How does a binder hold on to a surface where a large aromatic ring sits beside positively charged arginines? The ring and its small hydrophobic neighbours offer nonpolar surface, while the charges need either water or polar partners. That is the problem posed by this largely helical site on a DUF4160 domain-containing protein from Gemmatimonadota.

Here is the target sequence: MPQVMRVDGFTFHMYPKDHPPPHVHVCRSGTWCVVLLGGGGEPASLRENVDMKPIDARRAVWMVAGASELLLVRWRKLHAWPDP

And here is our starting binder, a nanobody: QVQLVESGGGLVQAGGSLRLSCAVSGRTSGILEVGWFRQAPGKEREFVAGILWNGGLTYVADSAKGRFTISRDNAKNSVYLQMDSLKPEDTALYYCAAGVPTGNGVSDFERFYKYWGQGTQVTVSS

A model of the two together, with the target as the first chain:
Amino acid sequence: MPQVMRVDGFTFHMYPKDHPPPHVHVCRSGTWCVVLLGGGGEPASLRENVDMKPIDARRAVWMVAGASELLLVRWRKLHAWPDP
Amino acid sequence: QVQLVESGGGLVQAGGSLRLSCAVSGRTSGILEVGWFRQAPGKEREFVAGILWNGGLTYVADSAKGRFTISRDNAKNSVYLQMDSLKPEDTALYYCAAGVPTGNGVSDFERFYKYWGQGTQVTVSS
């Protein structure tokens, strides 16, 4: 459940405790960053680079931008309540 | 459509500095990244430096690390390449380019630069 996507040795994670705006945690070789998913005509953007090499953080942002619709659907599903 | 216009090229002595500018216009809301590339005669075009359009992460190719700086004024649609400690090997036609998302995550970022400027010549004399 926390992992929502994996591409080229990068893993992408969402957690129920995460707060808006919609974002994903990205891990590569034990290092990670946080990428805002974008939406509404805005592309993905880097919110925080914890300890990724700059080239890996760049790759993470590009990968999220390419999958932003899918990741937004998964974000909304994880953080929405079903109607009774 | 996105349009990019480079300026600031010229002739400079080795060890000198130049500042290149890239004016970005058109439908800029979808731009993910702006980068600088260069091509010397008889060589393949190579990446020099890039900046994420939002968030401002920069990176510089190994050949220019420590000498070149890329930046953007957040209020403007212009991207700058500050080139210091120039060497004759830096002589090339310099292009700015804009990358946009393609809908599929990929590892070869340079193939997603869709919009290109005409280039500005930089010549470094010894």
């Amino acid at each position: 459940m926390p992992q929502v996507m994996r591409v080229d040795g990068f893993t992408f994670h969402m957690y129920p405790k995460d707060h808006p705006p919609p974002h994903v945690h990205v891990c590569r070789s034990g290092t990670w960053c946080v990428v805002l998913l974008g939406g509404g005509g805005e592309p993905a953007s880097l919110r925080e680079n914890v300890d990724m090499k700059p080239i890996d953080a760049r790759r993470a942002v590009w990968m999220v931008a390419g999958a932003s619709e899918l990741l937004l659907v998964r974000w909304r599903k994880l953080h929405a309540w079903p109607d009774p | 459509q996105v349009q990019l216009v480079e300026s600031g090229g010229g002739l400079v002595q080795a060890g000198g500095s130049l500042r290149l500018s890239c004016a970005v216009s058109g439908r800029t809301s979808g731009i993910l990244e702006v980068g600088w590339f260069r091509q010397a005669p008889g060589k393949e075009r190579e990446f020099v430096a890039g900046i994420l359009w939002n968030g401002g992460l920069t990176y510089v190719a190994d050949s220019a690390k420590g000498r070149f700086t890329i930046s953007r004024d957040n209020a403007k649609n212009s991207v700058y390449l500050q080139m210091d400690s120039l060497k004759p090997e830096d002589t090339a036609l310099y292009y700015c380019a804009a990358g946009v998302p393609t809908g599929n995550g990929v590892s070869d970022f340079e193939r997603f630069y869709k919009y290109w400027g005409q280039g500005t010549q930089v010549t470094v004399s010894s």

All structures and binding outcomes here are predictions from modelled interfaces, not measurements. Residues are numbered sequentially along each chain, rather than by an antibody convention.

At the outset, binder E33 in CDR1 pairs with target R58 and W62, while binder L32 lies against target W62 and A65. From CDR2, L52, L57 and Y59 together cover target L46, A57, R58 and V61. From CDR3, P101, F109, E110 and F112 reach target R58, R59, W62 and A65. This is our first baseline, the design a variant must beat.

## Variant 1: E33F+G55I

With E33F+G55I, predicted binding is reduced. Binder E33 makes a salt bridge with target R58 and a hydrogen bond to target W62, and phenylalanine can supply neither. Binder G55 only grazes target L46. The variant has no reliable placement on the target. Losing the polar pairing is a plausible cause, but we cannot separate the two mutations.

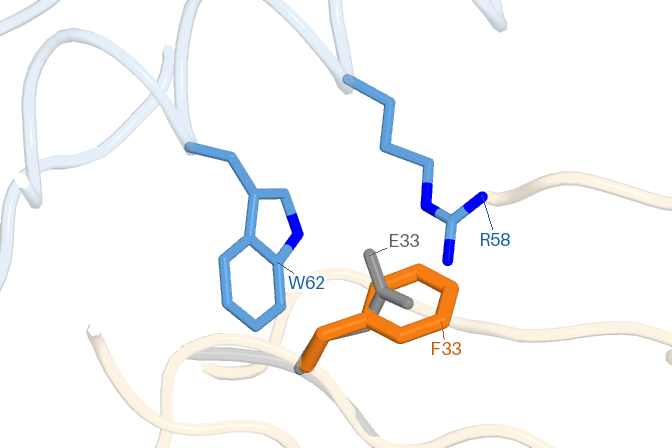
E33F overlaid on the earlier pose, with the old side chain in gray, the new one in orange, and target R58 and W62 in blue. These views use one predicted model apiece and draw its polar contacts as dashes; a bond that most other predictions lack is treated as absent in the text.

## Variant 2: G55S+N104G

G55S+N104G is expected to be a stronger binder. Serine now rests against target L46, which glycine hardly reached, while binder position 104 only brushes target G66 before and after. The added packing may help, although glycine could also let CDR3 relax. Both mutations go into the new baseline.

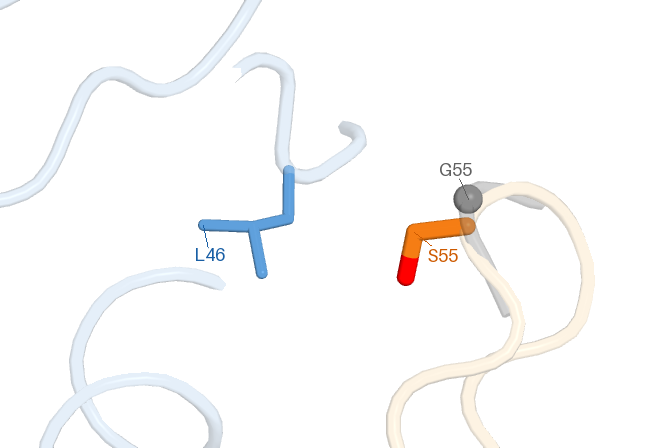
G55S beside target L46.

## Variant 3: L57E

The modelled interface deteriorates sharply with L57E. In the baseline, binder L57 nestles among target L46, P54, A57 and R58. With glutamate there, no dependable binding arrangement emerges. An acid near an arginine might seem attractive, but this patch is mostly nonpolar, and burying a charge in it is probably costly.

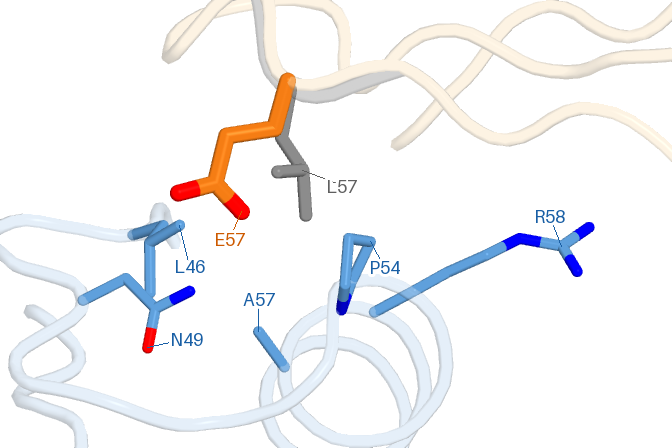
L57E overlaid on the earlier pose, among target L46, P54, A57 and R58.

## Variant 4: L57V

L57V also greatly reduces predicted binding. Valine keeps the hydrophobic character, yet the nanobody can no longer be placed with confidence, so charge cannot be the whole story at this position. Being shorter, valine may fail to span the space between target L46 and the helix as leucine does.

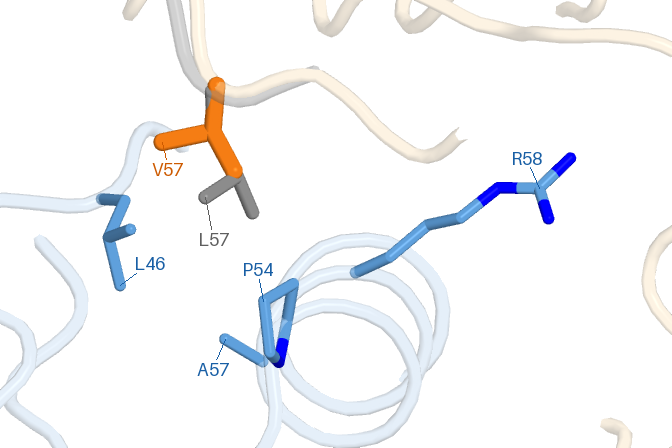
L57V with target L46, P54, A57 and R58.

## Variant 5: L57I

Next comes L57I, which is expected to be a much weaker binder. Again, leucine's packing gives way to an uncertain pose. Isoleucine has the same atoms as leucine, but branches at the beta carbon, next to the backbone. We can infer that this patch is sensitive to shape as well as size and hydrophobicity.

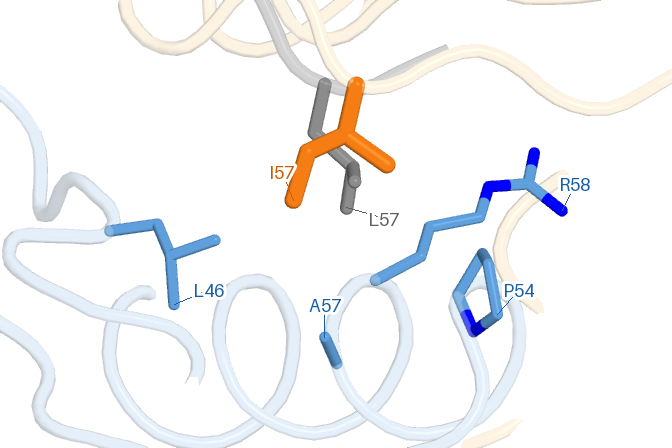
L57I with target L46, P54, A57 and R58.

## Variant 6: L32I+L57W

For L32I+L57W, predicted binding is greatly reduced. Baseline L32 lies against target V61, W62 and A65, so both mutations alter established packing, and the resulting complex is too uncertain to read contacts from. Tryptophan may be too bulky for the space beside target L46, though this pair cannot tell us which mutation is responsible.

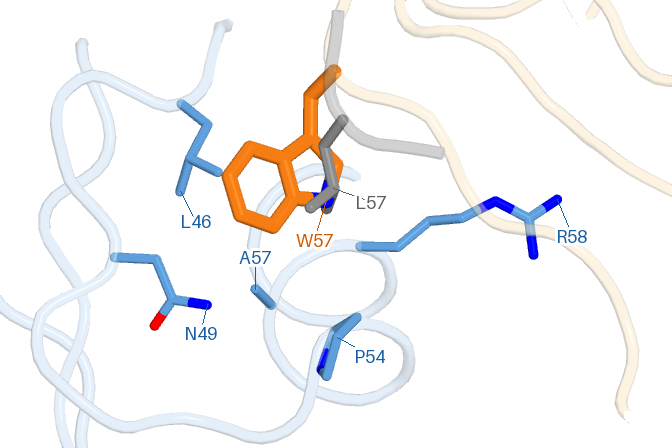
L57W among target L46, N49, P54, A57 and R58.

## Variant 7: P101I

P101I makes the modelled interface deteriorate severely. Binder P101 sits against target P43 and A65, whereas the isoleucine variant finds no convincing pose. Both side chains are nonpolar, but proline's ring also restrains the backbone, which may hold CDR3 in a shape that fits the target.

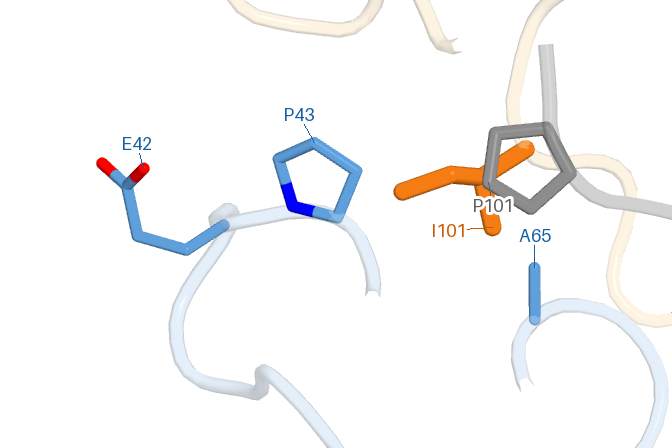
P101I near target E42, P43 and A65.

## Variant 8: L32I+G104T

L32I+G104T leaves predicted binding essentially unchanged. Binder I32 keeps contact with target W62 and A65 and trades V61 for P43, while binder T104 has no persistent partner. Elsewhere, binder L52 gains packing against target R58, and binder P101 loses its hold on target P43 and A65. Gains and losses may cancel, and we keep the baseline. Tolerance of L32I here suggests that L57W was the larger problem in the earlier pair.

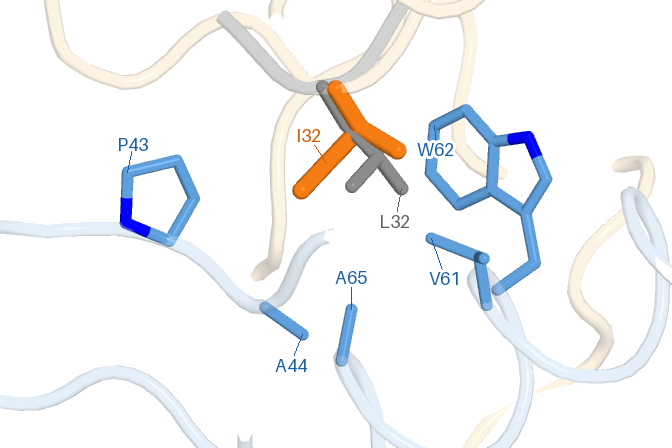
L32I with target P43, V61, W62 and A65.

## Variant 9: G99I

G99I is expected to be a weaker binder. Glycine scarcely reaches target W62, and isoleucine packs against it. Binder L32 and V106 also gain contacts with target P43 and V7, respectively. These additions do not explain the outcome. Perhaps a beta-branched residue strains the base of CDR3, where glycine gives the backbone freedom.

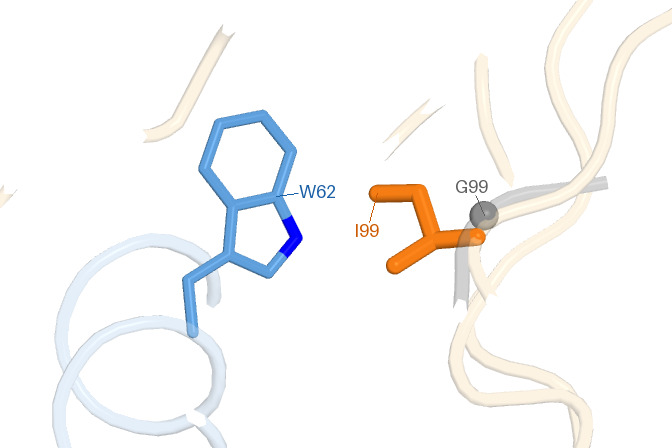
G99I beside target W62.

## Variant 10: L32G

With L32G, the modelled interface deteriorates markedly. The side chain that covered target V61, W62 and A65 is gone, and the binder's position becomes uncertain. Since isoleucine is tolerated here, the likely requirement is hydrophobic bulk, although glycine could also loosen CDR1.

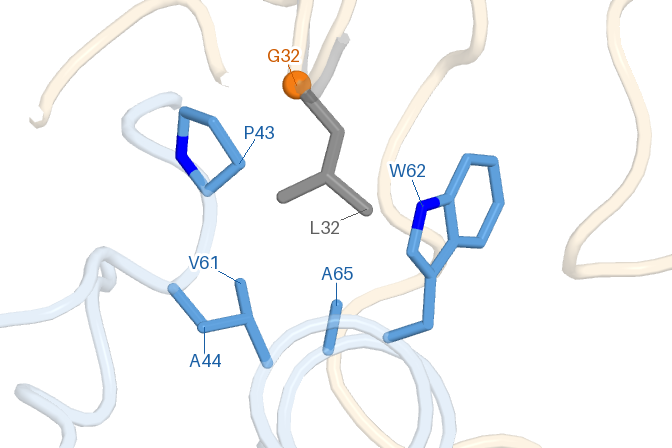
L32G overlaid on the earlier pose, near target V61, W62 and A65.

## Variant 11: G103Q

Predicted binding is improved by G103Q. Where glycine only skims target G66, glutamine hydrogen-bonds to the backbone of target A65, S68 and E69. It also bonds to the S68 side chain and lies against E69. An amide can both donate and accept hydrogen bonds, which probably suits this polar edge of the site. G103Q joins G55S+N104G in the baseline.

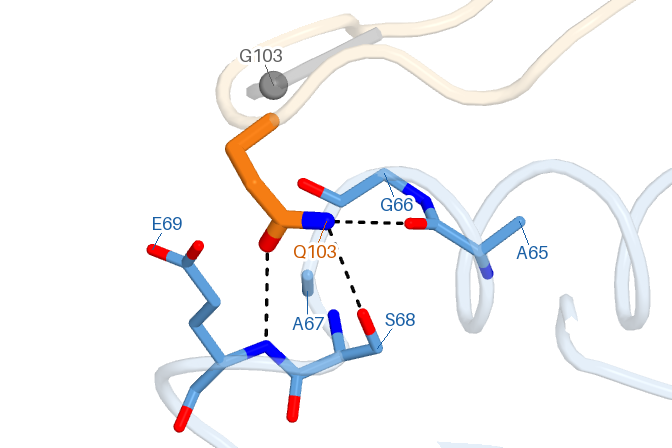
G103Q alongside target residues A65 through E69.

## Variant 12: Q103R+G105I

Q103R+G105I is expected to bind more weakly than that new baseline. Arginine forms a salt bridge with target E69 but gives up glutamine's hydrogen bonds. Isoleucine, replacing a glycine with little contact, reaches target M5, V7 and A67. An exposed salt bridge may be poor compensation for the lost network, or isoleucine may distort the loop; either mutation could be responsible.

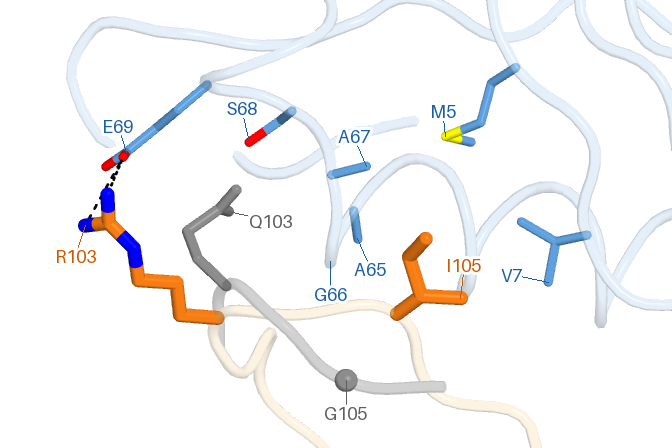
Q103R+G105I with target M5, V7 and A65 through E69.

## Variant 13: G99M

With G99M, predicted binding is about the same, so the baseline stays. Methionine packs against target W62, but binder F112 loses its contact with that ring, while binder F109 picks up target M63. This looks like an exchange of contacts with no net benefit. Unbranched methionine may be easier to accommodate here than isoleucine.

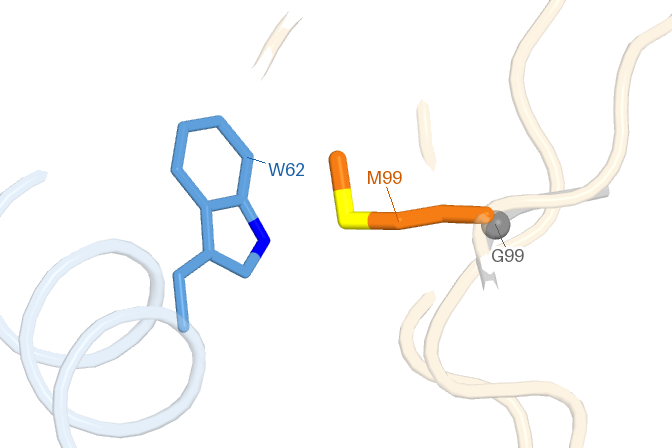
G99M beside target W62.

## Variant 14: S55R+Y59P

The modelled interface deteriorates badly under S55R+Y59P. In this baseline, binder S55 only lightly touches target L46, and binder Y59 leans on target I55 and R58. The variant yields no trustworthy pose. Proline removes the aromatic surface and may disrupt the binder's strand, while arginine brings bulk and positive charge toward a site that already has both. Their effects cannot be separated.

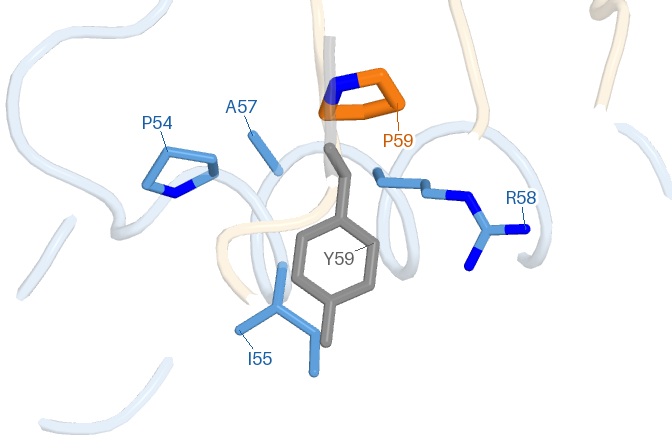
Y59P overlaid on the earlier pose, near target P54, I55, A57 and R58.

## Variant 15: G99V

G99V reduces predicted binding. Valine makes the contact with target W62 that glycine hardly manages, but binder L32 loses target V61. Valine and isoleucine both do worse than glycine while methionine is neutral, which points to beta branching, more than size, as the likely difficulty.

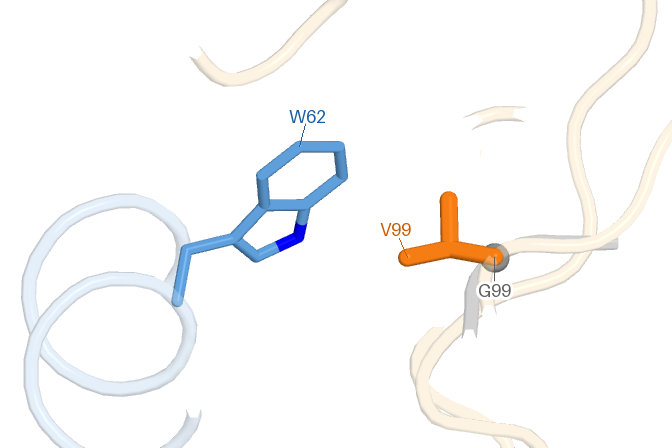
G99V beside target W62.

## Variant 16: S107P

The modelled interface improves with S107P. Serine has only a glancing contact with target D8, whereas proline lies against target R58, R59 and W62, at the centre of the site. Contacts around target R58 reorganize: binder D108 gains a salt bridge to it, Y113 a hydrogen bond, and L52 packing.

There are losses too. Binder L32 leaves target V61, binder E33 stops packing against target R58 while keeping its salt bridge, and binder Q103 loses its bond to the backbone of target A65. Proline may favor a CDR3 shape that encloses the arginine more fully. We carry S107P into the baseline.

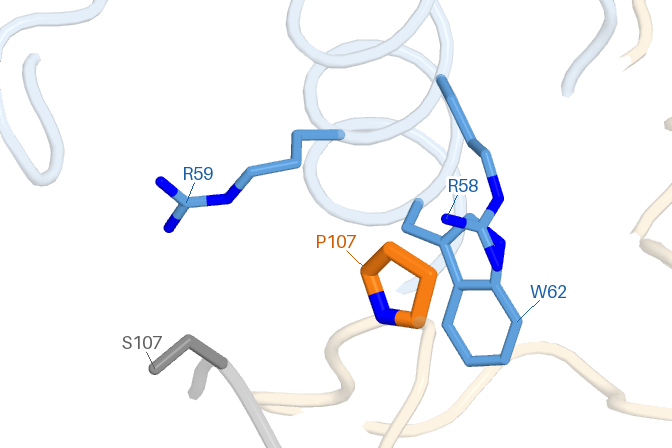
S107P with target R58, R59 and W62, the old binder overlaid on the new pose.

## Variant 17: G99V

On the baseline containing P107, G99V is expected to be a far weaker binder. Valine again meets target W62, and binder Q103 recovers hydrogen bonds to target A65 and S68. However, binder P107 comes away from target R58 and R59, and binder L52 from R58. The larger penalty suggests that valine disturbs the new loop arrangement, and that bonds at the edge cannot repay lost central packing.

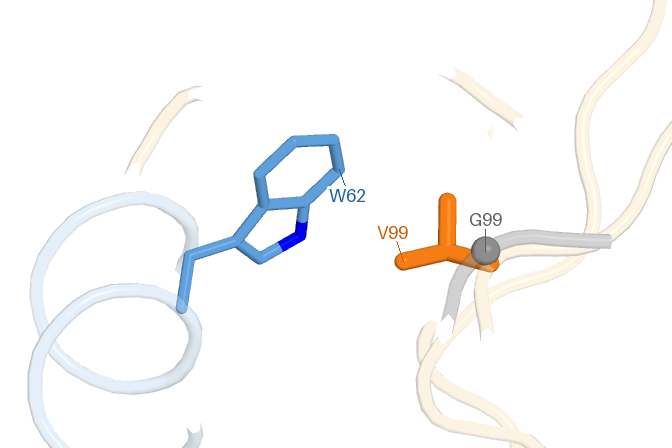
G99V in the P107 background, beside target W62.

## What this target asks of a binder

The best design overall carries G55S+G103Q+N104G+S107P and is expected to be a much stronger binder than the start, with a confidently modelled interface.

Here is its sequence: QVQLVESGGGLVQAGGSLRLSCAVSGRTSGILEVGWFRQAPGKEREFVAGILWNSGLTYVADSAKGRFTISRDNAKNSVYLQMDSLKPEDTALYYCAAGVPTQGGVPDFERFYKYWGQGTQVTVSS

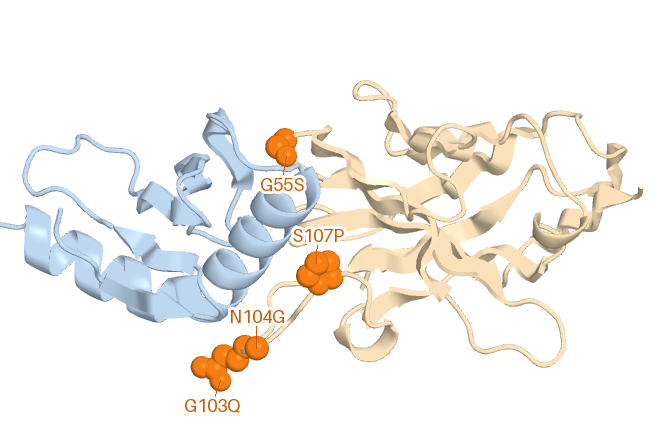
The final complex, with the target in pale blue, the binder in pale orange, and side chains that differ from the start as orange spheres.

The predictions favor surrounding target R58 and W62 with both polar and nonpolar partners. Binder acids E33 and D108 pair with the arginine and Y113 hydrogen-bonds to it, while binder F47, L52, L57, Y59 and P107 pack around it. The tryptophan is covered by binder L32, P107, F112 and Y113, and hydrogen-bonds to E33.

Around that centre, they favor a binder with leucine specifically at 57, hydrophobic bulk at 32, and proline at 101 and 107. Serine at 55 and glycine at 104 are supported only as a pair. Glutamine at 103 improves predicted binding when introduced, although its hydrogen bonds are not a steady feature of the final model.

The predictions argue against charging or reshaping binder position 57, emptying 32, or putting a beta-branched residue at 99, where glycine suffices. Less directly, they discourage replacing binder E33 or Y59. An added contact appears worthwhile only when the loops can still close around the target's arginine and tryptophan.